# Shaping a minibinder for the flagellar protein FlbT

Target, FlbT from Pseudomonadota: MPLRIELKPNERLIINGALIRNGDRRSVFMIENQCKFLRESEIIFEGDADTAAKRLCVTLQLIYLADNPAEADDLFVRQANQLMEAAPSMAPYILAIQDELSARQYHRAVKRGRDLVAYERSLQAHLETAQDGPRTQEEMPEKAREE

Starting binder, 86 residues: MSKEKRKRRFFIRLGKDALEEAEENKDPDSAIVRALMFLEYAASKPLKIKPDDLAKIQEKLKKNPSEINIEKLKKMIEELEKEEEQ

In silico complex, binder last:
């Protein structure tokens, strides 16, 4: 069944490995057969992948768009190792990604990768609060607060 | 293949990758700890993931550096792979 795609002005889309950018007006078109696509909100561009979780997501995008090339599987395992070395609490998120990959649900795996990035961001925000601002009272009942 | 069996295979892959890193590294201790953690996860029935297991294994290794080694981990991998083939 054809898929109707609406693009906002200047919105980007990956379709069958090609990256396109819409013009300066809203566009509507139909995709009449199966394709692999990611909307801009689903894409982590390689130039923006400045954390380990984001780089793992770039790998998931490759797996989806290229139908899981053999090199991507090994890279995913290595990236998962490195993430769990840095933060073992990421394991449930990595398992959720692996569940989708093993079921060959590659687009769903990309979505689960966004959950991992969101978790990594929450860890970074926690560390920034501990370093820069007043400490929470849960850990330090009588230390001076910094603001 | 069952969902649990796929997860065990994934943990075995993670353990093997970490062990390969340990064999190639001048300072293999962190890789050995991760390999052990993943292989213990793969051996657990039902599968268990404990967020603080890595820290516990790291502390144990510091106290007894020779207690966990590459050859023991290779044996664990062989046993787990044999079990998964049945």
């Amino acid at each position: 069944m054809p898929l109707r795609i609406e693009l906002k002005p200047n919105e980007r889309l990956i379709i069958n490995g090609a990256l396109i950018r819409n013009g300066d007006r809203r566009s509507v078109f139909m995709i009449e057969n199966q394709c692999k696509f990611l909307r801009e909100s689903e894409i982590i561009f390689e130039g923006d992948a400045d954390t380990a979780a984001k780089r793992l997501c770039v790998t998931l995008q490759l797996i989806y768009l290229a139908d899981n090339p053999a090199e991507a599987d090994d890279l995913f395992v290595r990236q998962a190792n490195q993430l769990m070395e840095a933060a073992p609490s990421m394991a449930p998120y990595i398992l959720a990604i692996q569940d989708e990959l093993s079921a060959r649900q590659y687009h769903r795996a990309v979505k689960r990768g966004r959950d991992l990035v969101a978790y990594e961001r929450s860890l970074q925000a926690h560390l920034e609060t501990a370093q820069d601002g007043p400490r929470t009272q849960e850990e330090m009942p009588e230390k001076a607060r910094e603001e | 293949m069952s969902k649990e069996k796929r997860k065990r295979r994934f943990f075995i892959r993670l353990g093997k990758d970490a062990l390969e890193e340990a064999e190639e590294n001048k300072d293999p201790d962190s890789a050995i700890v991760r390999a052990l953690m993943f292989l213990e996860y793969a051996a657990s029935k039902p599968l268990k993931i404990k967020p603080d297991d890595l820290a516990k294994i790291q502390e144990k290794l510091k106290k007894n550096p020779s207690e966990i080694n590459i050859e023991k981990l290779k044996k664990m991998i062989e046993e787990l792979e044999k079990e998964e083939e049945q």

The site is a helical surface of FlbT running from Asp73 to Ala103. Hydrophobic residues, including Phe76, Met84, Ala91, Ile94 and Leu95, lie among the charged Asp74, Arg78, Glu85 and Asp99. The binder lays helix 1 across this surface, while helix 2 meets the target around Glu85 and helix 3 approaches the target's Pro88. All structures and binding outcomes here are computed predictions rather than measurements.

Each step mutates the parent, meaning the best design so far.

## Helices 3 and 4 and a loop

Step 1 makes Lys72→Asp in binder helix 4, where the lysine has no lasting contact with FlbT. Binding is expected to increase relative to the parent, and the mutation is kept. The aspartate makes no lasting contact either, and binder Leu54 leaves target Pro88, so the contacts do not explain the gain.

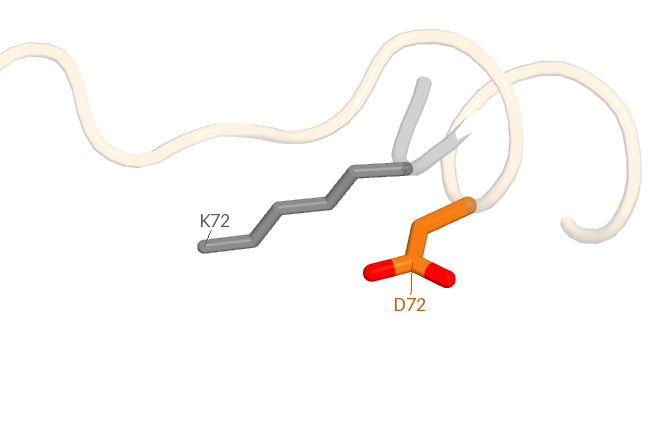
Lys72→Asp, with the old side chain gray and the new one orange; target residues, blue in other close-ups, are too distant to be drawn. In every panel, a dashed line is a polar contact in that particular model; some don't hold up in repeat predictions, and the text doesn't count them.

Step 2 makes Pro51→Ile in binder helix 3, where the proline rests against target Pro92. The mutation is predicted to favor binding and is carried forward. Isoleucine covers target Ala91 as well as Pro92. Binder Leu14 gains contact with target Ala80 and binder Ala55 with target Pro88, although binder Lys7 loses its salt bridge to target Asp99. A larger aliphatic side chain probably buries more of this nonpolar patch.

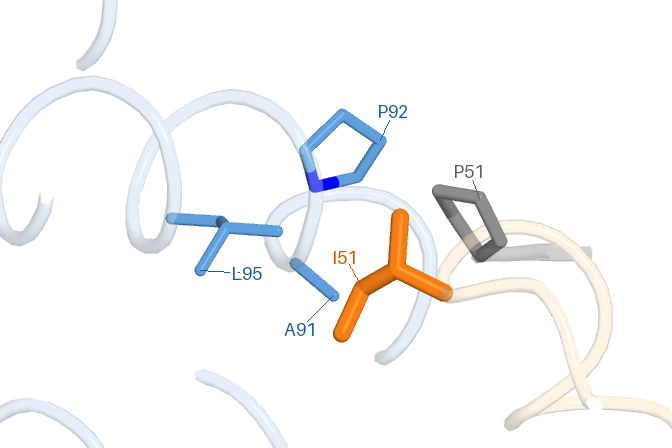
Pro51→Ile beside target Ala91, Pro92 and Leu95, with the old binder laid onto the new pose.

Step 3 makes Ser44→Gly at a binder loop position that does not engage FlbT. In the model this gives a far looser binder, and the parent stands. Glycine adds no contact. Binder Ser30 loses its hydrogen bond to target Glu85 and helix 3 loses packing on target Pro88 and Pro92, though binder Lys3 pairs with target Asp99. A more flexible loop may hold the neighboring helices less precisely.

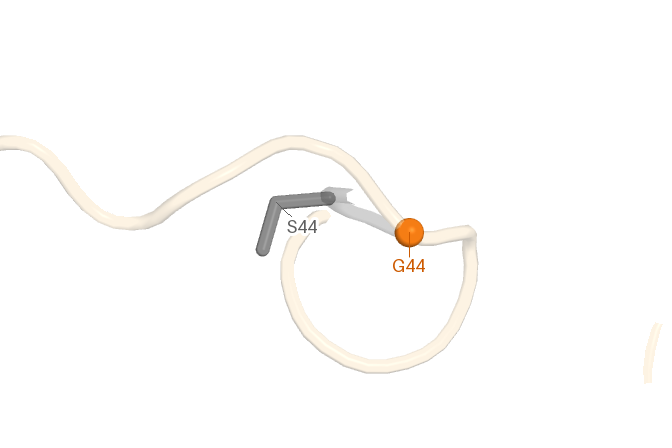
Ser44→Gly, with no target residue near enough to be drawn.

## Around target Leu95 and Ala91

Step 4 makes Lys7→Arg in binder helix 1, where the lysine lies against target Leu95. The modelled association improves, and arginine joins the parent. It keeps the Leu95 contact and forms a salt bridge with target Asp99, as does binder Lys3. Arginine's reach and broad charged head probably let it lie along the leucine and meet the carboxylate at once.

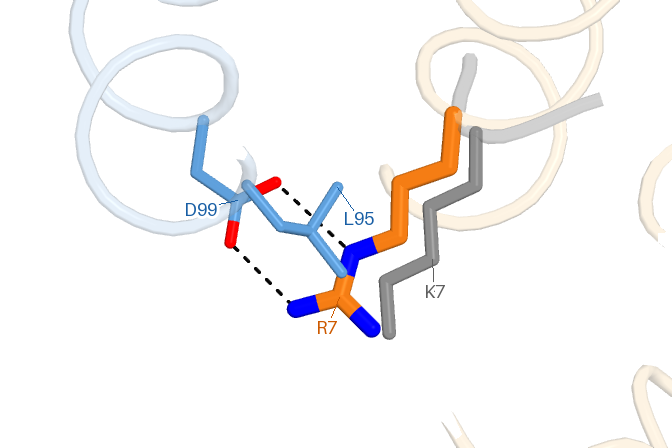
Lys7→Arg beside target Leu95 and Asp99.

Step 5 makes Ile51→Leu, replacing a side chain that now touches target Ala91, Pro92 and Leu95. Predicted affinity stays about level, so isoleucine remains. Leucine holds Ala91 and Leu95 but gives up Pro92, while binder Phe10 gains contact with target Leu95. The patch appears to accept either branching pattern in an aliphatic residue of this size.

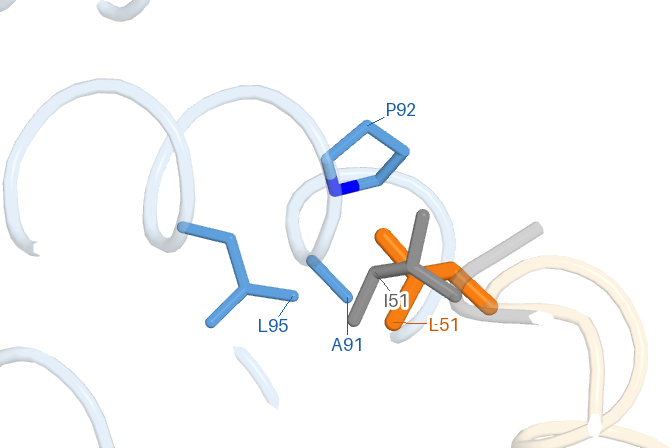
Ile51→Leu beside target Ala91, Pro92 and Leu95.

Step 6 makes Leu47→Ala/Leu54→Phe. Binder Leu47, in a loop, has no persistent target contact, and Leu54, in helix 3, only grazes target Ala91. The pair is a predicted winner, and both mutations are kept. Ala47 stays clear of FlbT, whereas Phe54 settles against target Ala91. Binder Phe11 gains contact with target Leu95, and binder Leu14 stops packing against target Asn81. The larger ring may fill a gap, but the effects of the two mutations cannot be separated.

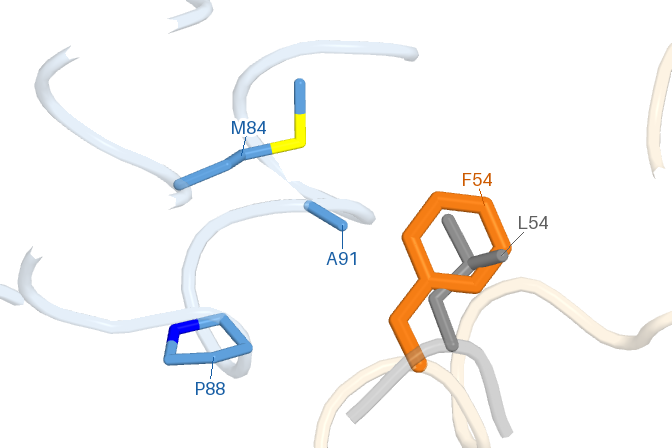
Leu54→Phe beside target Met84, Pro88 and Ala91.

## The binding faces of helices 1 and 3

Step 7 makes Phe10→His/Ala55→Thr. Binder Phe10 nestles among target Phe76, Ile94 and Gln98, and binder Ala55 touches target Pro88. Binding is expected to decrease sharply, and the pair is dropped. The variant cannot be placed reliably on FlbT, so its contacts are unknown. A polar ring may suit the hydrophobic pocket poorly, or threonine may crowd the proline.

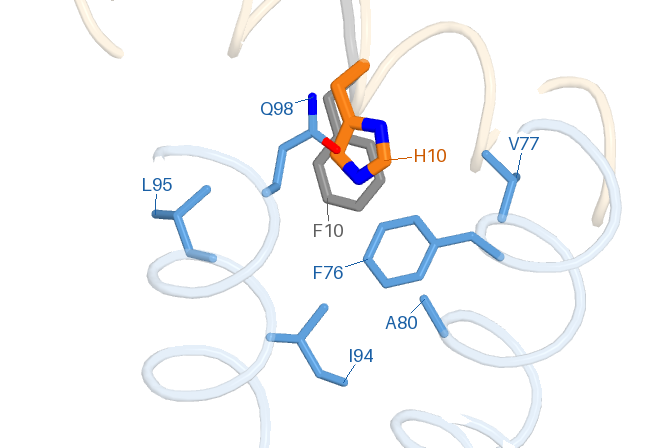
Phe10→His laid onto the parent's pose, near target Phe76, Ile94 and Gln98.

Step 8 makes Arg7→Phe/Ala55→Asn. The arginine spans target Leu95 and Asp99, and the alanine meets target Pro88. The combination is computed to be strongly unfavorable and is not kept. Phe7 touches target Asp99 without a salt bridge, and Asn55 makes no lasting contact. Binder Ile51 also leaves target Leu95, and binder Gln58 leaves target Pro88. Lost charge pairing, disturbed helix 3 packing or both could be responsible.

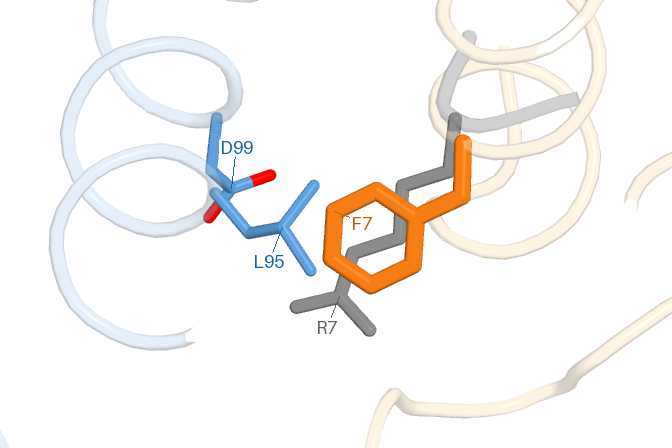
Arg7→Phe beside target Leu95 and Asp99.

Step 9 makes Lys3→His/Phe10→Leu. The lysine forms a salt bridge with target Asp99, and the phenylalanine occupies the pocket by target Phe76. The prediction is a much looser binder with no dependable bound arrangement, so the parent stands. Histidine is mostly uncharged at neutral pH and leucine is smaller than phenylalanine, and either change might account for the loss.

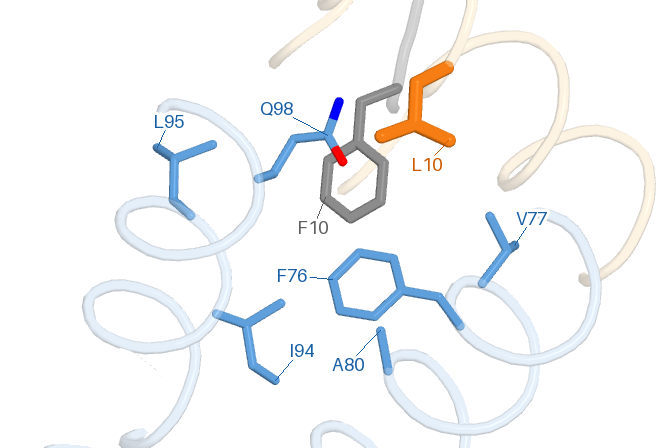
Phe10→Leu laid onto the parent's pose, near target Phe76, Ile94 and Gln98.

Step 10 makes Arg7→Phe alone, again replacing the side chain that spans target Leu95 and Asp99. The modelled association deteriorates greatly, and arginine stays. The ring touches both residues but cannot form a salt bridge, and binder Ala55 and Gln58 lose target Pro88. This mutation is therefore damaging even without its partner from step 8, probably because it sets a nonpolar group against a carboxylate.

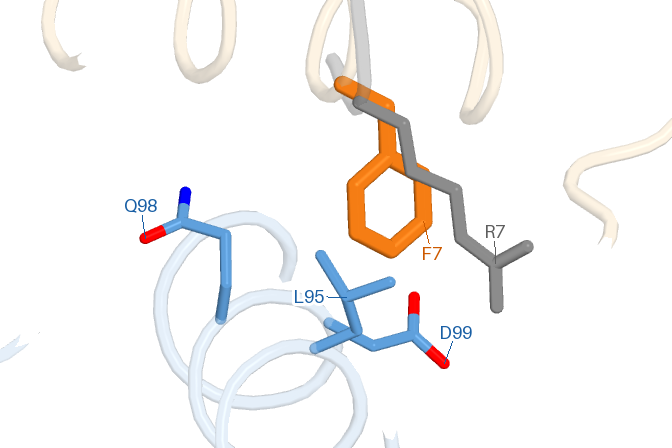
Arg7→Phe beside target Leu95, Gln98 and Asp99.

Step 11 makes Lys3→Pro, replacing the lysine that lies against target Asp99 and pairs with its charge. Predicted affinity falls steeply, and the mutation is discarded. Proline has no stable target contact, and binder Ile51 loses target Ala91 and Leu95. The missing salt bridge is a likely cause, though proline may also alter the start of helix 1.

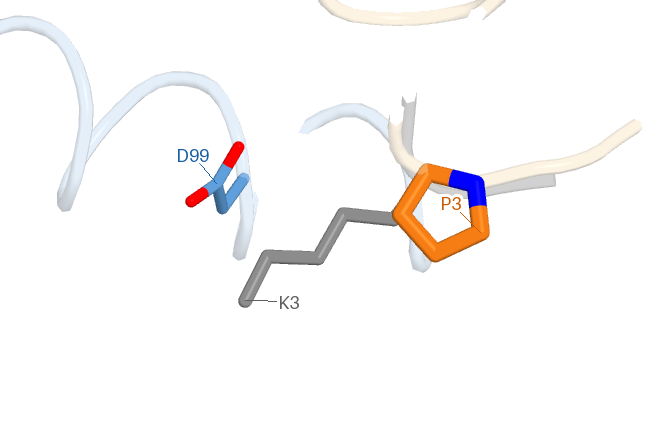
Lys3→Pro beside target Asp99.

Step 12 makes Phe10→Tyr, adding a hydroxyl to the ring that contacts target Phe76, Ile94 and Gln98. It is a predicted loser by a wide margin, and phenylalanine remains. No trustworthy complex emerges. The pocket plausibly lacks either room or a hydrogen-bond partner for the hydroxyl, which is costly to strip of water.

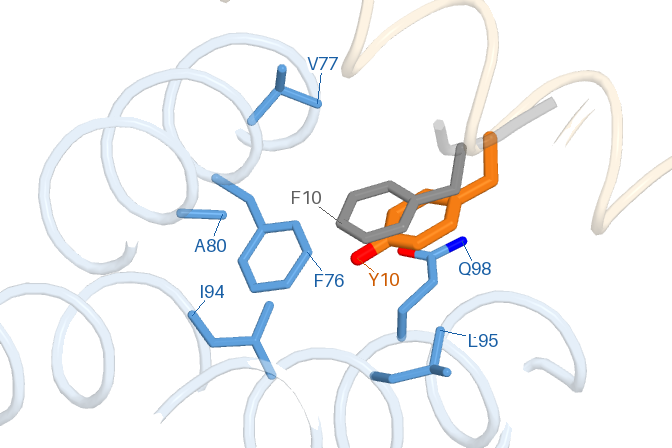
Phe10→Tyr laid onto the parent's pose, near target Phe76, Ile94 and Gln98.

Step 13 makes Phe10→Lys/Gln58→Val, changing the same pocket residue and a helix 3 glutamine that touches target Pro88. Binding is expected to decrease greatly, and neither mutation is kept. Again the binder finds no reliable placement. Burying a charge is a likely penalty, consistent with the other replacements of Phe10, but valine may contribute.

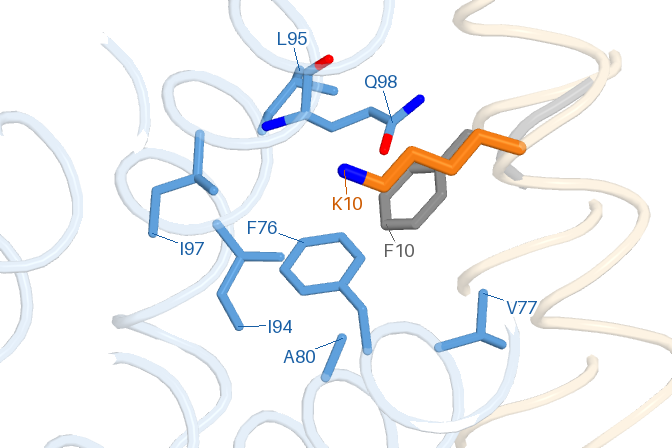
Phe10→Lys laid onto the parent's pose, near target Phe76, Ile94, Ile97 and Gln98.

Step 14 makes Ile51→Lys, where isoleucine covers target Ala91, Pro92 and Leu95. The mutation is predicted to be highly unfavorable and is dropped. Lysine touches target Ser89 instead. Binder Phe10 and Ile49 pick up target Leu95, but binder Gln58 loses target Pro88 and binder Glu21 approaches the like-charged target Glu85. Since leucine is tolerated here, the patch seems to need hydrophobic cover more than one exact shape.

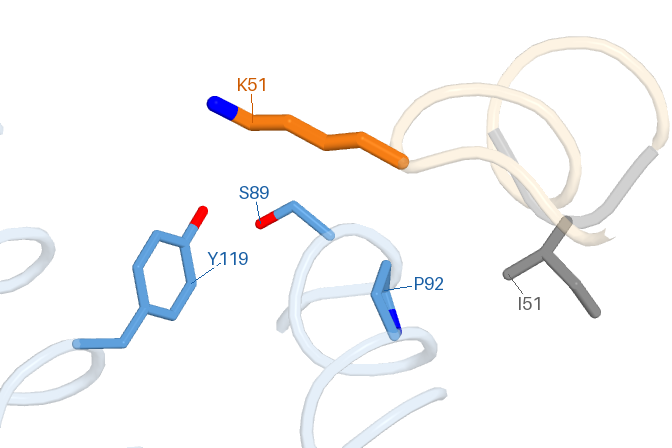
Ile51→Lys near target Ser89, Pro92 and Tyr119, with the old binder laid onto the new pose.

## Around target Asn81, Met84 and Glu85

Step 15 makes Leu14→Arg in binder helix 1. The leucine leans on target Met84 and shares a backbone hydrogen bond with target Asn81. The computed result is a far looser binder, and the parent stands. There is no credible complex to inspect, but a long, charged side chain probably fits badly in this largely nonpolar spot.

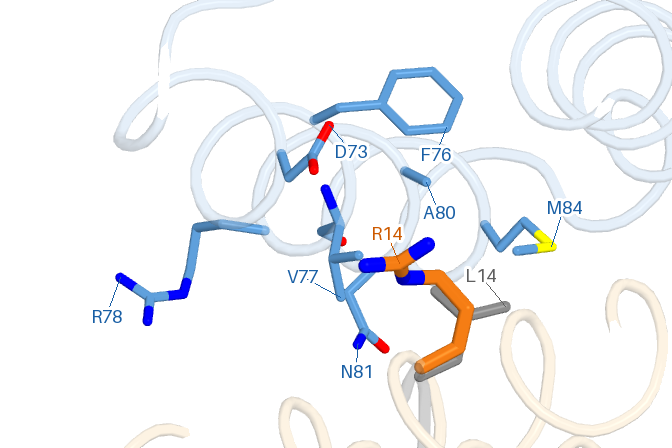
Leu14→Arg laid onto the parent's pose, near target Val77, Ala80, Asn81 and Met84.

Step 16 makes Arg34→Asp in binder helix 2. The arginine hydrogen-bonds to target Asn81 and forms a salt bridge with target Glu85. The modelled association deteriorates severely, so arginine is retained. Aspartate loses both interactions and puts its negative charge against Glu85. That exchange apparently outweighs gains elsewhere, where binder Arg13 pairs with target Asp73 and binder Leu14 packs against target Ala80 and Asn81.

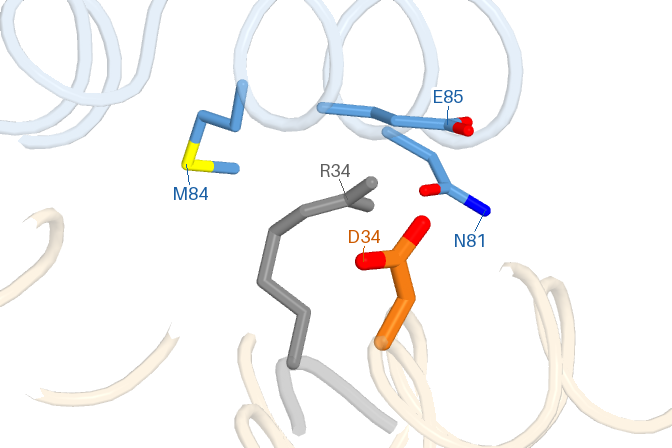
Arg34→Asp beside target Asn81, Met84 and Glu85.

Step 17 makes Leu14→Tyr, at the position that contacts target Asn81 and Met84. Predicted affinity falls, and leucine stays. Tyrosine keeps those contacts, reaches target Val77 and hydrogen-bonds to target Gln98, but the binder shifts. Its Lys3 moves its packing from target Asp99 to Ser102 and Ala103, and its Arg7 leaves target Leu95. The bulky ring seems to win local contacts at the expense of the fit along helix 1.

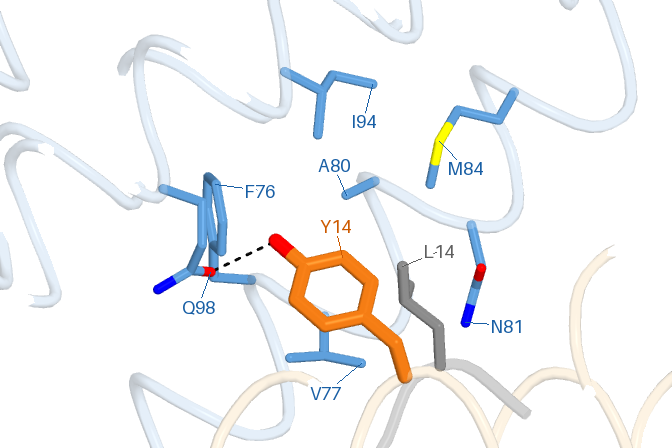
Leu14→Tyr among target Val77, Asn81, Met84 and Gln98.

Step 18 makes Phe38→Tyr in binder helix 2, where the ring rests on target Met84. The predicted effect is about neutral, and the parent is unchanged. Tyrosine keeps Met84 and adds packing and a hydrogen bond with target Asn81, while binder Leu14 loses Met84. The changes may offset each other. A polar partner within reach could explain why a hydroxyl is tolerated here but not at binder position 10.

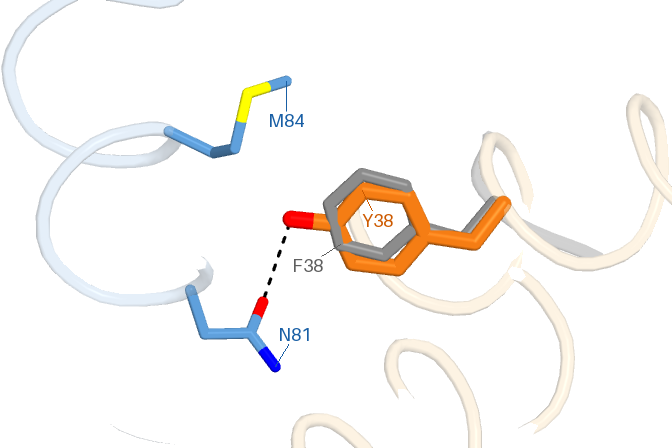
Phe38→Tyr beside target Asn81 and Met84.

## The whole interface

The best design is the one from step 6. It carries Lys7→Arg/Leu47→Ala/Pro51→Ile/Leu54→Phe/Lys72→Asp, forms a confidently modelled interface and is predicted to bind far better than the starting binder.

Final binder: MSKEKRRRRFFIRLGKDALEEAEENKDPDSAIVRALMFLEYAASKPAKIKIDDFAKIQEKLKKNPSEINIEDLKKMIEELEKEEEQ

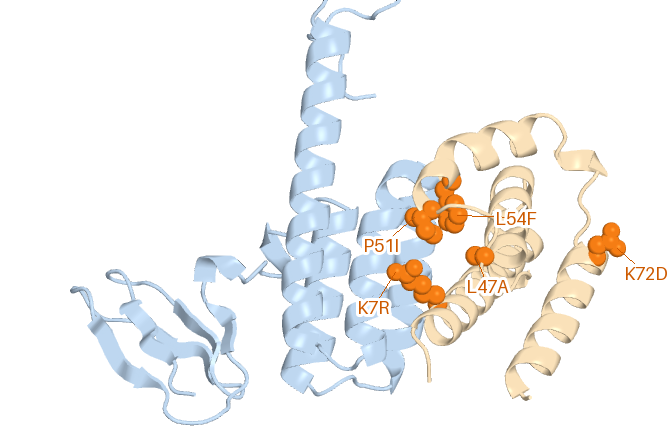
The final complex, with FlbT pale blue, the binder pale orange and the side chains that differ from the start as orange spheres.

The predictions favor a closely fitted hydrophobic center. Binder position 10 calls for phenylalanine against target Phe76 and Ile94, position 14 for leucine by target Met84, and position 51 for isoleucine or leucine over target Ala91 and Leu95. Binder position 38 accepts phenylalanine or tyrosine. Binder Phe54, favored together with Ala47, extends the packing, and binder Ala55 and Gln58 cover target Pro88.

Around that center, the predictions favor complementary charges: binder Lys3 and Arg7 at target Asp99, and binder Arg34 at target Glu85. Binder Arg13 also pairs with target Asp74, and binder Asp17 and Glu20 with target Arg78, although no step tests these. The changes to avoid are polar groups at binder position 10, charge at 14 or 51, extra bulk at 14, loss of positive charge at 7 or 34, proline at 3 and glycine at loop position 44.